An antibody Fv against an alpha/beta hydrolase from Terriglobia

The target is a hydrolase or acyltransferase of the alpha/beta superfamily from Terriglobia, or possibly one domain of it: MIETLNGVQLYFEIHGTGDPLVLLHGFGGCSQDWAPLTADWAAHFQLIIPDMRGHGRSDILSQPFRHTDAAADISALLDRVGAGAFKGLGVSGGGNVLLHLATRQPERVKAMVLVSATSYFPAQARPIMRRYPESLSDQ

The starting binder is an antibody Fv: VH: QVQLQQSGAELVRPGASVTLSCKASGYTYNAYNIHWVKQTPVHGLEWIGTISPASGNAAYNQKFKGKAILTAGKSSSTAYMELRSLTSEDSAVYYCTGKEDSIYYWGQGTLVTVSA VL: DVVMTQTPLSLPVSLGDQASISCRSSQSQPPGNTYNAVHWYLQKPGQSPNLLIYKTSNRASGVPDRFSGSGSGTDFTLKISRVEAEDLGVYFCSQKFLNQLTFGGGTKLEIK

Co-folded model of the target and the binder:
């Protein structure tokens, strides 16, 4: 699907009918990076899988990428898909976008898993890294 | 237990405006969307729009754009719908409904009667 | 712009009969997406809609197992295996597409 959000056309996919789980790819990636997980996880969650601004099938950026702009896009996407509270999983730069959203709208974030997968990022980014995604079925 | 408590019945004149309220309680997570629905015998149940208290953003059924204005107070856990320029066609029962854990909870409804 | 077409509009039955109510959504499954969810409600006079079935086939708490929901794609069905007097009223199907709700026109389940 493609929707115009905050003046930017964003591509996203929705799979499953469970509780909302937002999957944010790392910078340089796209929504297809989640394809190996989609079938299994859609049995338990409603997966919301965007291409962030400037990535994949979403619009090309006219200005430098800002985490706050991307977080505003995710907020608008959540409103558009009718999700209230959600669980989030973000890889690397996608994790930073989730953190920005959580500081602005803490009531929306039920749970959050942040994965830093590479040495591609500066050492300062590693403390937020998790090697294994936690189960988002926190029972 | 999630509960949605709506404001009382309204008897109003054509051309006036009215504001209905929907107070939410019992949500486990305080980020929930509130949908407003109109019910008449002629049209059945019609979605009016949705408000997100977390973002402050509303989305509307095109049929009700300009008729309804949706707002919310985060701290009061209350959603509001203003109906403008009332006519007899606005006479209806109005519901709010919200979701948690795939379960939709409904308010008790507010009867609005537009009469000269 | 989703339309839910619900049939029949009126369903006269005898107590103990099986009843079947259909909903058809105008919204086909969007490309790259694999979800469908229809909710079923019973509304009795003077009451708000009461949830019976959520996400096509899940019974809400306290709903007897004589109620079952099924369907996929655009076609959805609610079945009542043995109608009881407490089951009488108006049934509505509903679909959420993105942040938009859409309702079927209703089916009045009534005694012959």
């Amino acid at each position: 699907m493609i929707e115009t959000l905050n003046g930017v056309q964003l591509y996203f996919e929705i799979h499953g009918t469970g509780d909302p789980l937002v999957l944010l790819h790392g910078f340089g990636g796209c929504s297809q990076d989640w394809a190996p997980l989609t079938a299994d996880w859609a049995a338990h969650f409603q997966l919301i899988i965007p291409d962030m601004r400037g990535h994949g099938r979403s619009d090309i950026l006219s200005q430098p990428f800002r985490h706050t702009d991307a977080a505003a896009d995710i907020s608008a996407l959540l409103d558009r898909v009718g999700a209230g509270a959600f669980k989030g999983l973000g890889v690397s730069g996608g994790g930073n976008v989730l953190l920005h959203l959580a500081t602005r709208q803490p009531e929306r974030v039920k749970a959050m898993v942040l994965v830093s997968a590479t040495s591609y990022f500066p050492a300062q980014a590693r403390p937020i890294m998790r090697r294994y995604p936690e189960s988002l079925s926190d029972q | 237990q999630v509960q949605l408590q709506q404001s009382g019945a309204e008897l109003v004149r054509p051309g006036a405006s009215v504001t209905l309220s929907c107070k939410a309680s019992g949500y486990t997570y305080n980020a929930y969307n509130i949908h407003w629905v109109k019910q008449t015998p002629v049209h059945g149940l019609e979605w009016i729009g949705t408000i997100s208290p977390a973002s402050g953003n509303a989305a509307y059924n095109q049929k009700f754009k300009g008729k309804a204005i949706l707002t919310a107070g985060k701290s009061s856990s209350t959603a509001y719908m203003e109906l403008r320029s009332l006519t007899s066609e606005d006479s209806a029962v109005y519901y709010c409904t919200g979701k948690e854990d795939s379960i939709y909870y409904w308010g008790q409804g507010t009867l609005v009667t537009v009469s000269a | 712009d989703v339309v839910m077409t619900q049939t029949p509009l009126s369903l006269p039955v005898s107590l103990g009969d099986q009843a079947s109510i259909s909903c058809r959504s105008s919204q086909s499954q969007p490309p790259g997406n694999t979800y469908n969810a229809v909710h079923w409600y019973l509304q009795k006079p003077g009451q708000s809609p009461n949830l019976l079935i959520y996400k096509t086939s899940n019974r809400a708490s306290g709903v007897p197992d004589r109620f079952s929901g099924s369907g996929s794609g655009t076609d959805f069905t609610l079945k009542i295996s043995r109608v009881e007097a407490e089951d009488l009223g108006v049934y509505f199907c509903s679909q959420k597409f993105l942040n938009q709700l859409t309702f079927g026109g209703g089916t009045k389940l009534e005694i012959k």

The site on the target includes the end of a helix, Asp79 to Val81, and the following loop, Gly82 to Ala85. On one side lie Glu107, Arg108 and Lys110, facing the heavy chain. On the other lie Met1, Phe12, Ile14, Gly16 and Thr17, facing the light chain. Residues are numbered sequentially along each chain, not by an antibody convention. All structures and effects described here are predictions from a structural model, plausible but untested by experiment.

The first variant changes heavy-chain alanine 31 to proline and light-chain leucine 98 to tryptophan. Predicted binding is far weaker than for the starting design, which serves as the baseline. Heavy-chain Ala31 makes a backbone hydrogen bond with target Ala85, while light-chain Leu98 nestles among target Met1, Phe12, Arg80 and Val81. Proline may disturb the backbone pairing and tryptophan may crowd its neighbours, but the variant cannot be placed reliably, and neither swap can be singled out.

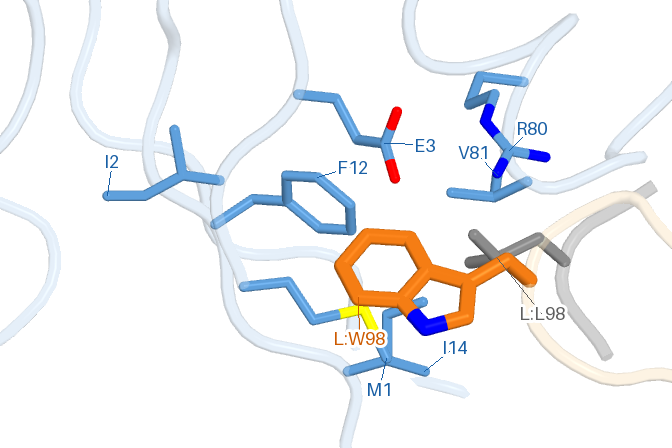
Light-chain leucine 98 to tryptophan, overlaid on the baseline pose, with the old side chain gray, the new one orange and target residues including Met1, Phe12 and Val81 blue. Only one of the repeated predictions is pictured each time, with dashes for its possible hydrogen bonds; a bond that most other predictions lack is treated as absent in the text.

Swapping light-chain threonine 34 to isoleucine is predicted to be harmless, though no real gain, and is not kept. A backbone hydrogen bond with target Gly16 gives way to glancing contact with Ile14, Gly16 and Thr17. Light-chain Tyr35 and Lys55 also lose their packing against target Met1 and Thr17, respectively. This edge of the interface seems to tolerate some loosening.

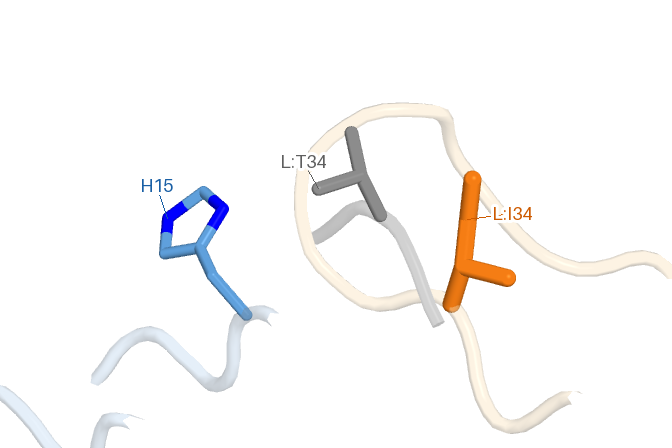
Light-chain threonine 34 to isoleucine, beside target His15.

Light-chain asparagine 33 to arginine is predicted to destabilize the complex severely. The asparagine only grazes target Ile14 and His15, and the variant has no dependable bound structure, so the contacts do not explain the loss.

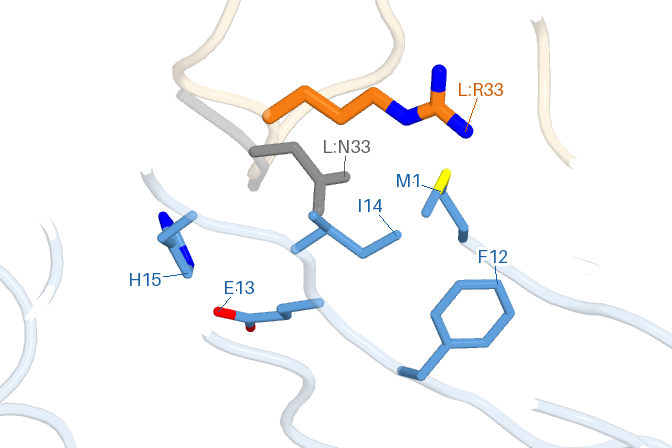
Light-chain asparagine 33 to arginine, near target Glu13, Ile14 and His15.

With heavy-chain tyrosine 29 to glutamine, predicted binding is weaker. The tyrosine lies against target Ala85 and Lys110. Where glutamine would sit is uncertain, but a flexible amide is probably a poor substitute for a broad ring against a methyl group and the hydrocarbon stem of a lysine.

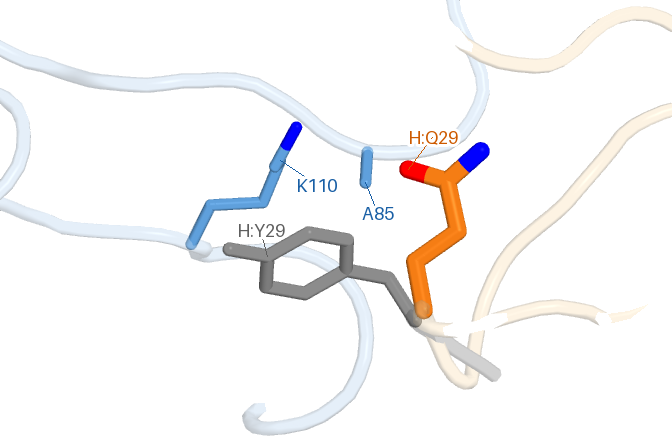
Heavy-chain tyrosine 29 to glutamine, with target Ala85 and Lys110.

Pairing heavy-chain aspartate 101 to isoleucine with light-chain asparagine 99 to glutamate is predicted to be very harmful. The heavy-chain swap removes a negative charge near target Asp19, which in principle relieves repulsion. Light-chain Asn99, however, hydrogen-bonds to the backbone of target Asp79 and both bonds with and rests against Arg80. A glutamate side chain cannot donate a hydrogen bond to a backbone carbonyl, and it brings negative charge toward Asp79. That may be the cost, although the new arrangement is unresolved and the swaps are not tested apart.

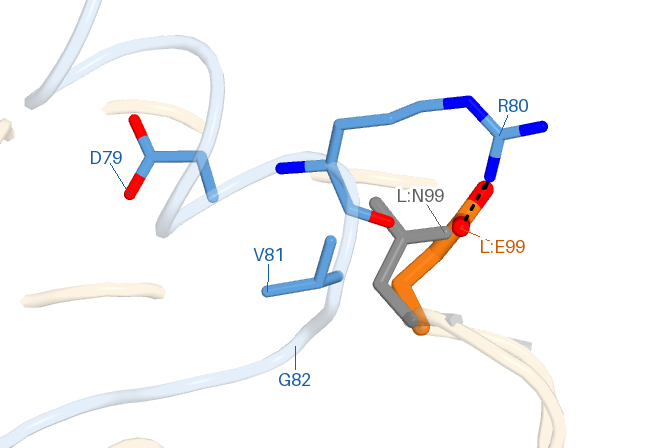
Light-chain asparagine 99 to glutamate, beside target Asp79 through Gly82.

On its own, light-chain leucine 98 to histidine is predicted to weaken binding greatly. The model finds no convincing way to seat this variant. The likely reason is that a flat, polar ring fits poorly where leucine meets target Met1, Phe12, Val81 and the stem of Arg80, a largely nonpolar patch.

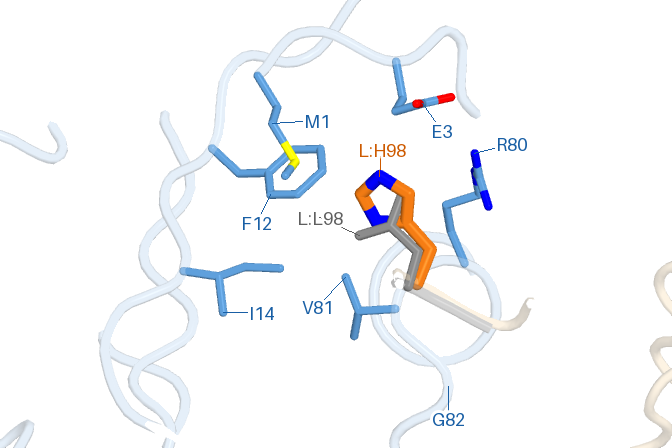
Light-chain leucine 98 to histidine, overlaid on the baseline pose among target Met1, Phe12, Arg80 and Val81.

Another variant combines light-chain asparagine 33 to leucine with light-chain leucine 98 to isoleucine, and predicted binding is much weaker. Isoleucine is as hydrophobic as leucine but branches closer to the backbone, which could spoil the fit against target Met1 and Val81. Yet the new contacts are unknown, and the swap near target Ile14 and His15 could also be responsible, since arginine alone is poorly tolerated at light-chain position 33.

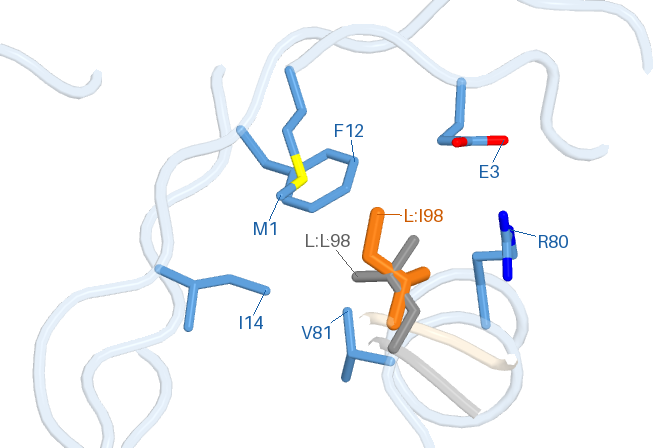
Light-chain leucine 98 to isoleucine, overlaid on the baseline pose near target Met1, Phe12 and Val81.

Heavy-chain serine 52 to leucine, together with light-chain glutamine 100 to phenylalanine, is predicted to destabilize the complex greatly. The first swap removes a hydroxyl that hydrogen-bonds to target Asp79. The second puts a large ring where glutamine just brushes target Arg80. With no trustworthy structure for the variant, either could account for the result.

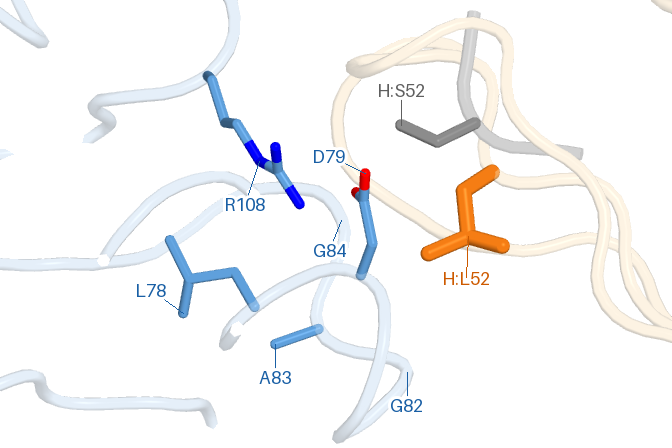
Heavy-chain serine 52 to leucine, near target Asp79, Gly82 and Arg108.

Combining heavy-chain alanine 31 to proline with light-chain threonine 34 to serine is predicted to be very harmful. Both original residues pair with the target backbone, at Ala85 and Gly16 respectively, and the variant's placement is unclear. Proline is the likelier culprit: it lacks an amide hydrogen and constrains the loop, whereas light-chain position 34 has already accepted isoleucine. No variant isolates it, however.

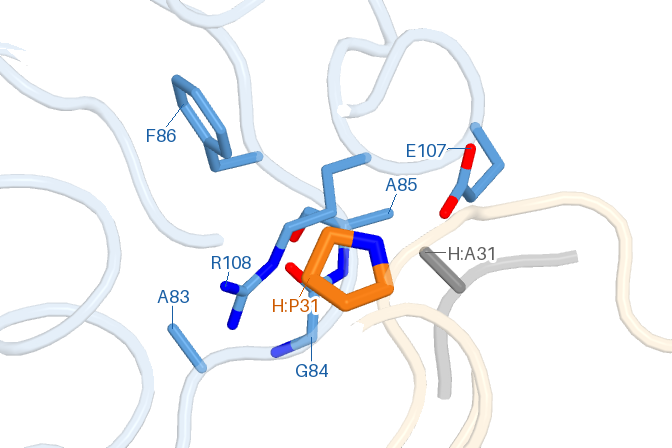
Heavy-chain alanine 31 to proline, overlaid on the baseline pose beside target Ala85, Glu107 and Arg108.

For light-chain phenylalanine 97 to lysine, predicted binding is far weaker. The contacts offer no explanation, as the phenylalanine has no consistent partner on the target and the variant settles into no clear position. The ring may help shape the loop that presents light-chain Lys96, Leu98 and Asn99.

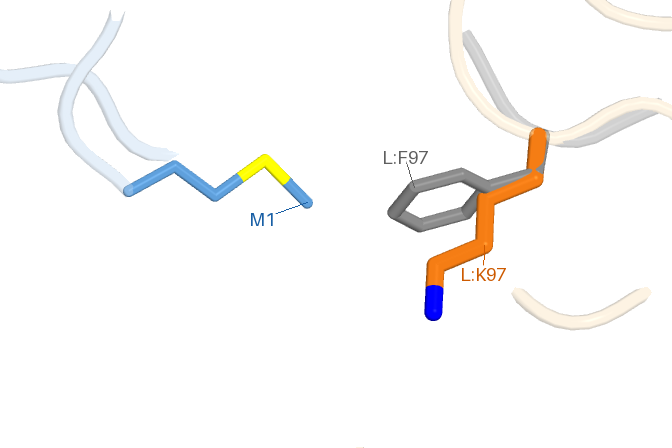
Light-chain phenylalanine 97 to lysine, overlaid on the baseline pose with target Met1.

Heavy-chain serine 52 to arginine is predicted to weaken binding sharply, leaving the starting design as the baseline. Arginine might seem able to replace the serine's hydrogen bond to target Asp79 with a salt bridge, but no well-defined complex emerges. Target Arg108 is also close, so repulsion, or the cost of burying a charge, may outweigh that attraction.

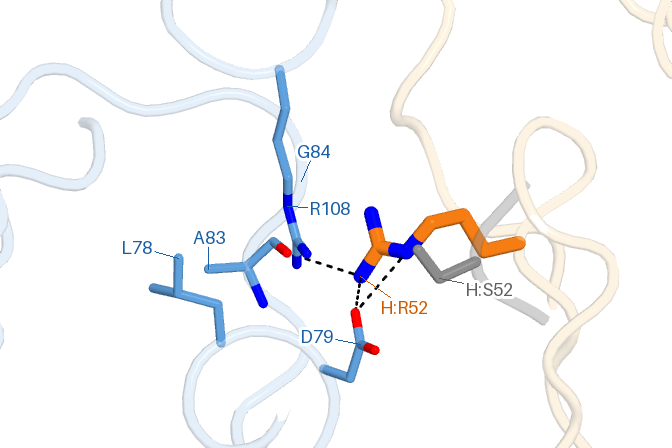
Heavy-chain serine 52 to arginine, near target Asp79 and Arg108.

Heavy-chain asparagine 30 to methionine is predicted to be helpful, and this variant becomes the baseline. Where asparagine scarcely reaches target Glu107, methionine lies against it, plausibly because its longer, nonpolar chain can cover the glutamate's methylene groups. Contacts shift along the loop as well. Heavy-chain Tyr32 now meets target Ala85, while heavy-chain Tyr29 loses its packing with target Ala85 and Lys110, and heavy-chain Ala31 with target Glu107. The gain may reflect this whole rearrangement.

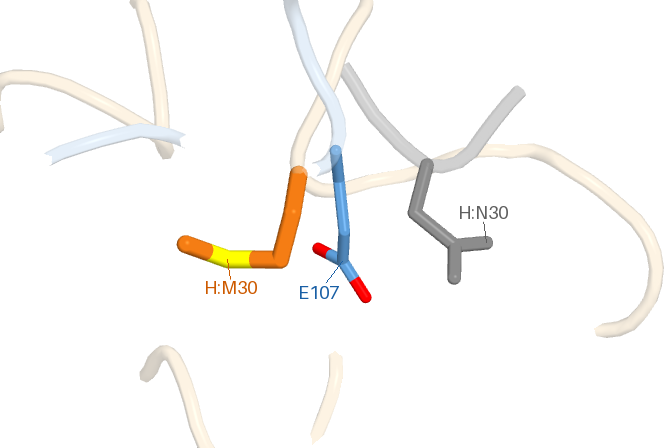
Heavy-chain asparagine 30 to methionine beside target Glu107, with the earlier binder overlaid on the new pose.

Against this baseline, light-chain leucine 98 to methionine is predicted to destabilize the complex severely. Methionine keeps the contacts with target Met1, Arg80 and Val81 and adds Glu3 and Phe12, but neighbouring light-chain Asn99 loses a hydrogen bond to target Arg80. Touching more of the target is evidently not enough. The compact leucine may hold this loop in register better than a flexible chain does.

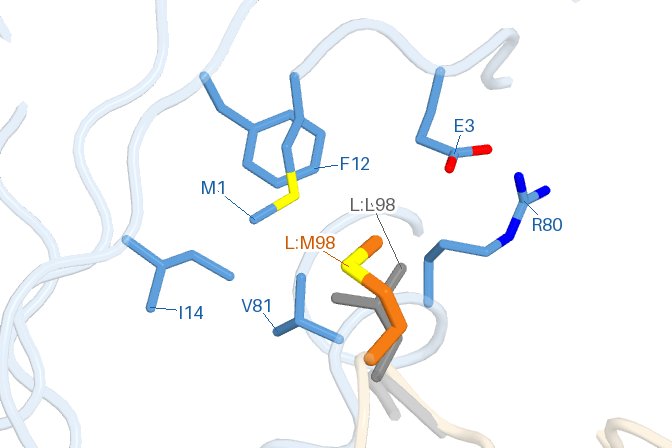
Light-chain leucine 98 to methionine, among target Met1, Glu3, Phe12, Arg80 and Val81.

Heavy-chain serine 52 to phenylalanine, combined with light-chain threonine 34 to tyrosine, is predicted to strengthen binding, and both swaps are kept. In the baseline carrying heavy-chain Met30, the serine only skims target Asp79 and Arg108, so it no longer has a hydrogen bond to lose. Phenylalanine rests against target Asp79 and Gly82, where the absence of a glycine side chain may let a flat ring approach the backbone. The tyrosine trades faint contact with target His15 and Gly16 for faint contact with Ile14. Nearby, light-chain Lys55 gains a hydrogen bond to the backbone of target Thr17, and light-chain Gly32 loses one to target His15. The credit belongs to the pair, since neither swap is tested alone.

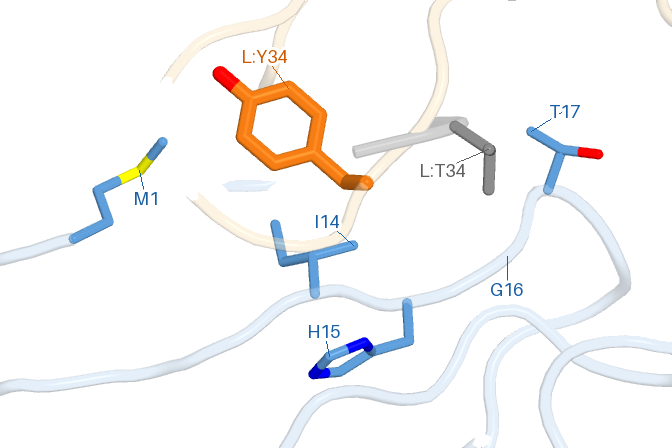
Light-chain threonine 34 to tyrosine, near target Ile14, His15, Gly16 and Thr17.

With light-chain lysine 55 to leucine and light-chain leucine 98 to valine, predicted binding is much weaker, and the baseline stands. Leucine cannot reproduce the lysine's hydrogen bond to the backbone of target Thr17, and valine may be too short to fill the space by target Met1, Arg80 and Val81. Both explanations are tentative, because the model cannot position this variant with any assurance.

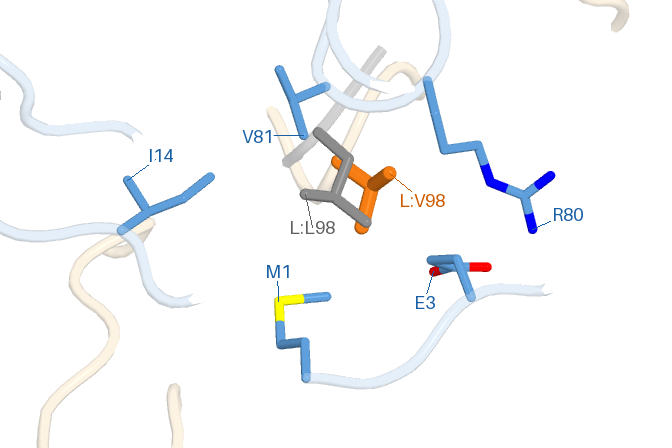
Light-chain leucine 98 to valine, with target Met1, Arg80 and Val81.

The best design carries heavy-chain Met30, heavy-chain Phe52 and light-chain Tyr34. Its predicted binding is far stronger than that of the starting design, although its interface is modelled with only moderate confidence. Its sequence is: VH: QVQLQQSGAELVRPGASVTLSCKASGYTYMAYNIHWVKQTPVHGLEWIGTIFPASGNAAYNQKFKGKAILTAGKSSSTAYMELRSLTSEDSAVYYCTGKEDSIYYWGQGTLVTVSA VL: DVVMTQTPLSLPVSLGDQASISCRSSQSQPPGNYYNAVHWYLQKPGQSPNLLIYKTSNRASGVPDRFSGSGSGTDFTLKISRVEAEDLGVYFCSQKFLNQLTFGGGTKLEIK

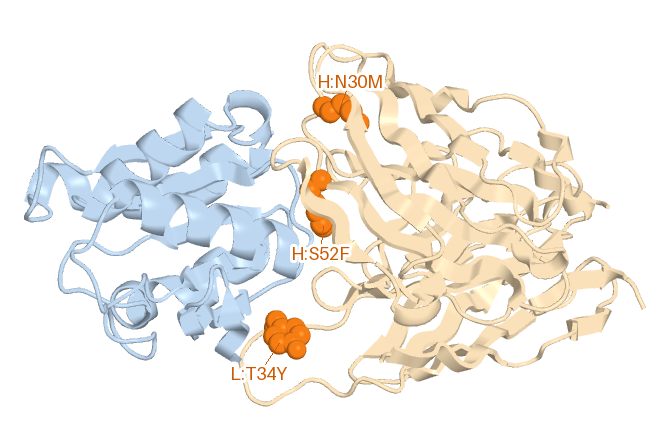
The whole final complex, with the target pale blue, the binder pale orange and the side chains that differ from the start as orange spheres.

The predictions favor a binder that grips the target's helix end and following loop largely through their backbone. Light-chain Asn99 supplies a neutral amide at target Asp79 and Arg80, light-chain Lys96 and heavy-chain Asn33 bond to the backbone of target Val81 and Gly82, and heavy-chain Ala31 pairs its own backbone with target Ala85. The small polar side chains of heavy-chain Ser55 and Asn57 engage target Asp79, while light-chain Lys55 offers a donor to target Thr17.

Around these bonds, they favor well-fitted nonpolar groups: leucine at light-chain position 98 against target Met1, Arg80 and Val81, and an uncharged ring at heavy-chain position 52, at least alongside light-chain Tyr34. Methionine is preferred to asparagine at heavy-chain position 30, perhaps for its effect on the loop, since in the final complex it is heavy-chain Tyr29 that lies against target Glu107. Heavy-chain Asp101 remains near target Asp19, and the value of removing that charge is unsettled.

The swaps most clearly disfavored are histidine or methionine at light-chain 98, arginine at light-chain 33 or heavy-chain 52, lysine at light-chain 97 and, less severely, glutamine at heavy-chain 29. Proline at heavy-chain 31, glutamate at light-chain 99 and the other replacements for light-chain Leu98 also look best avoided, though that evidence comes only from paired swaps.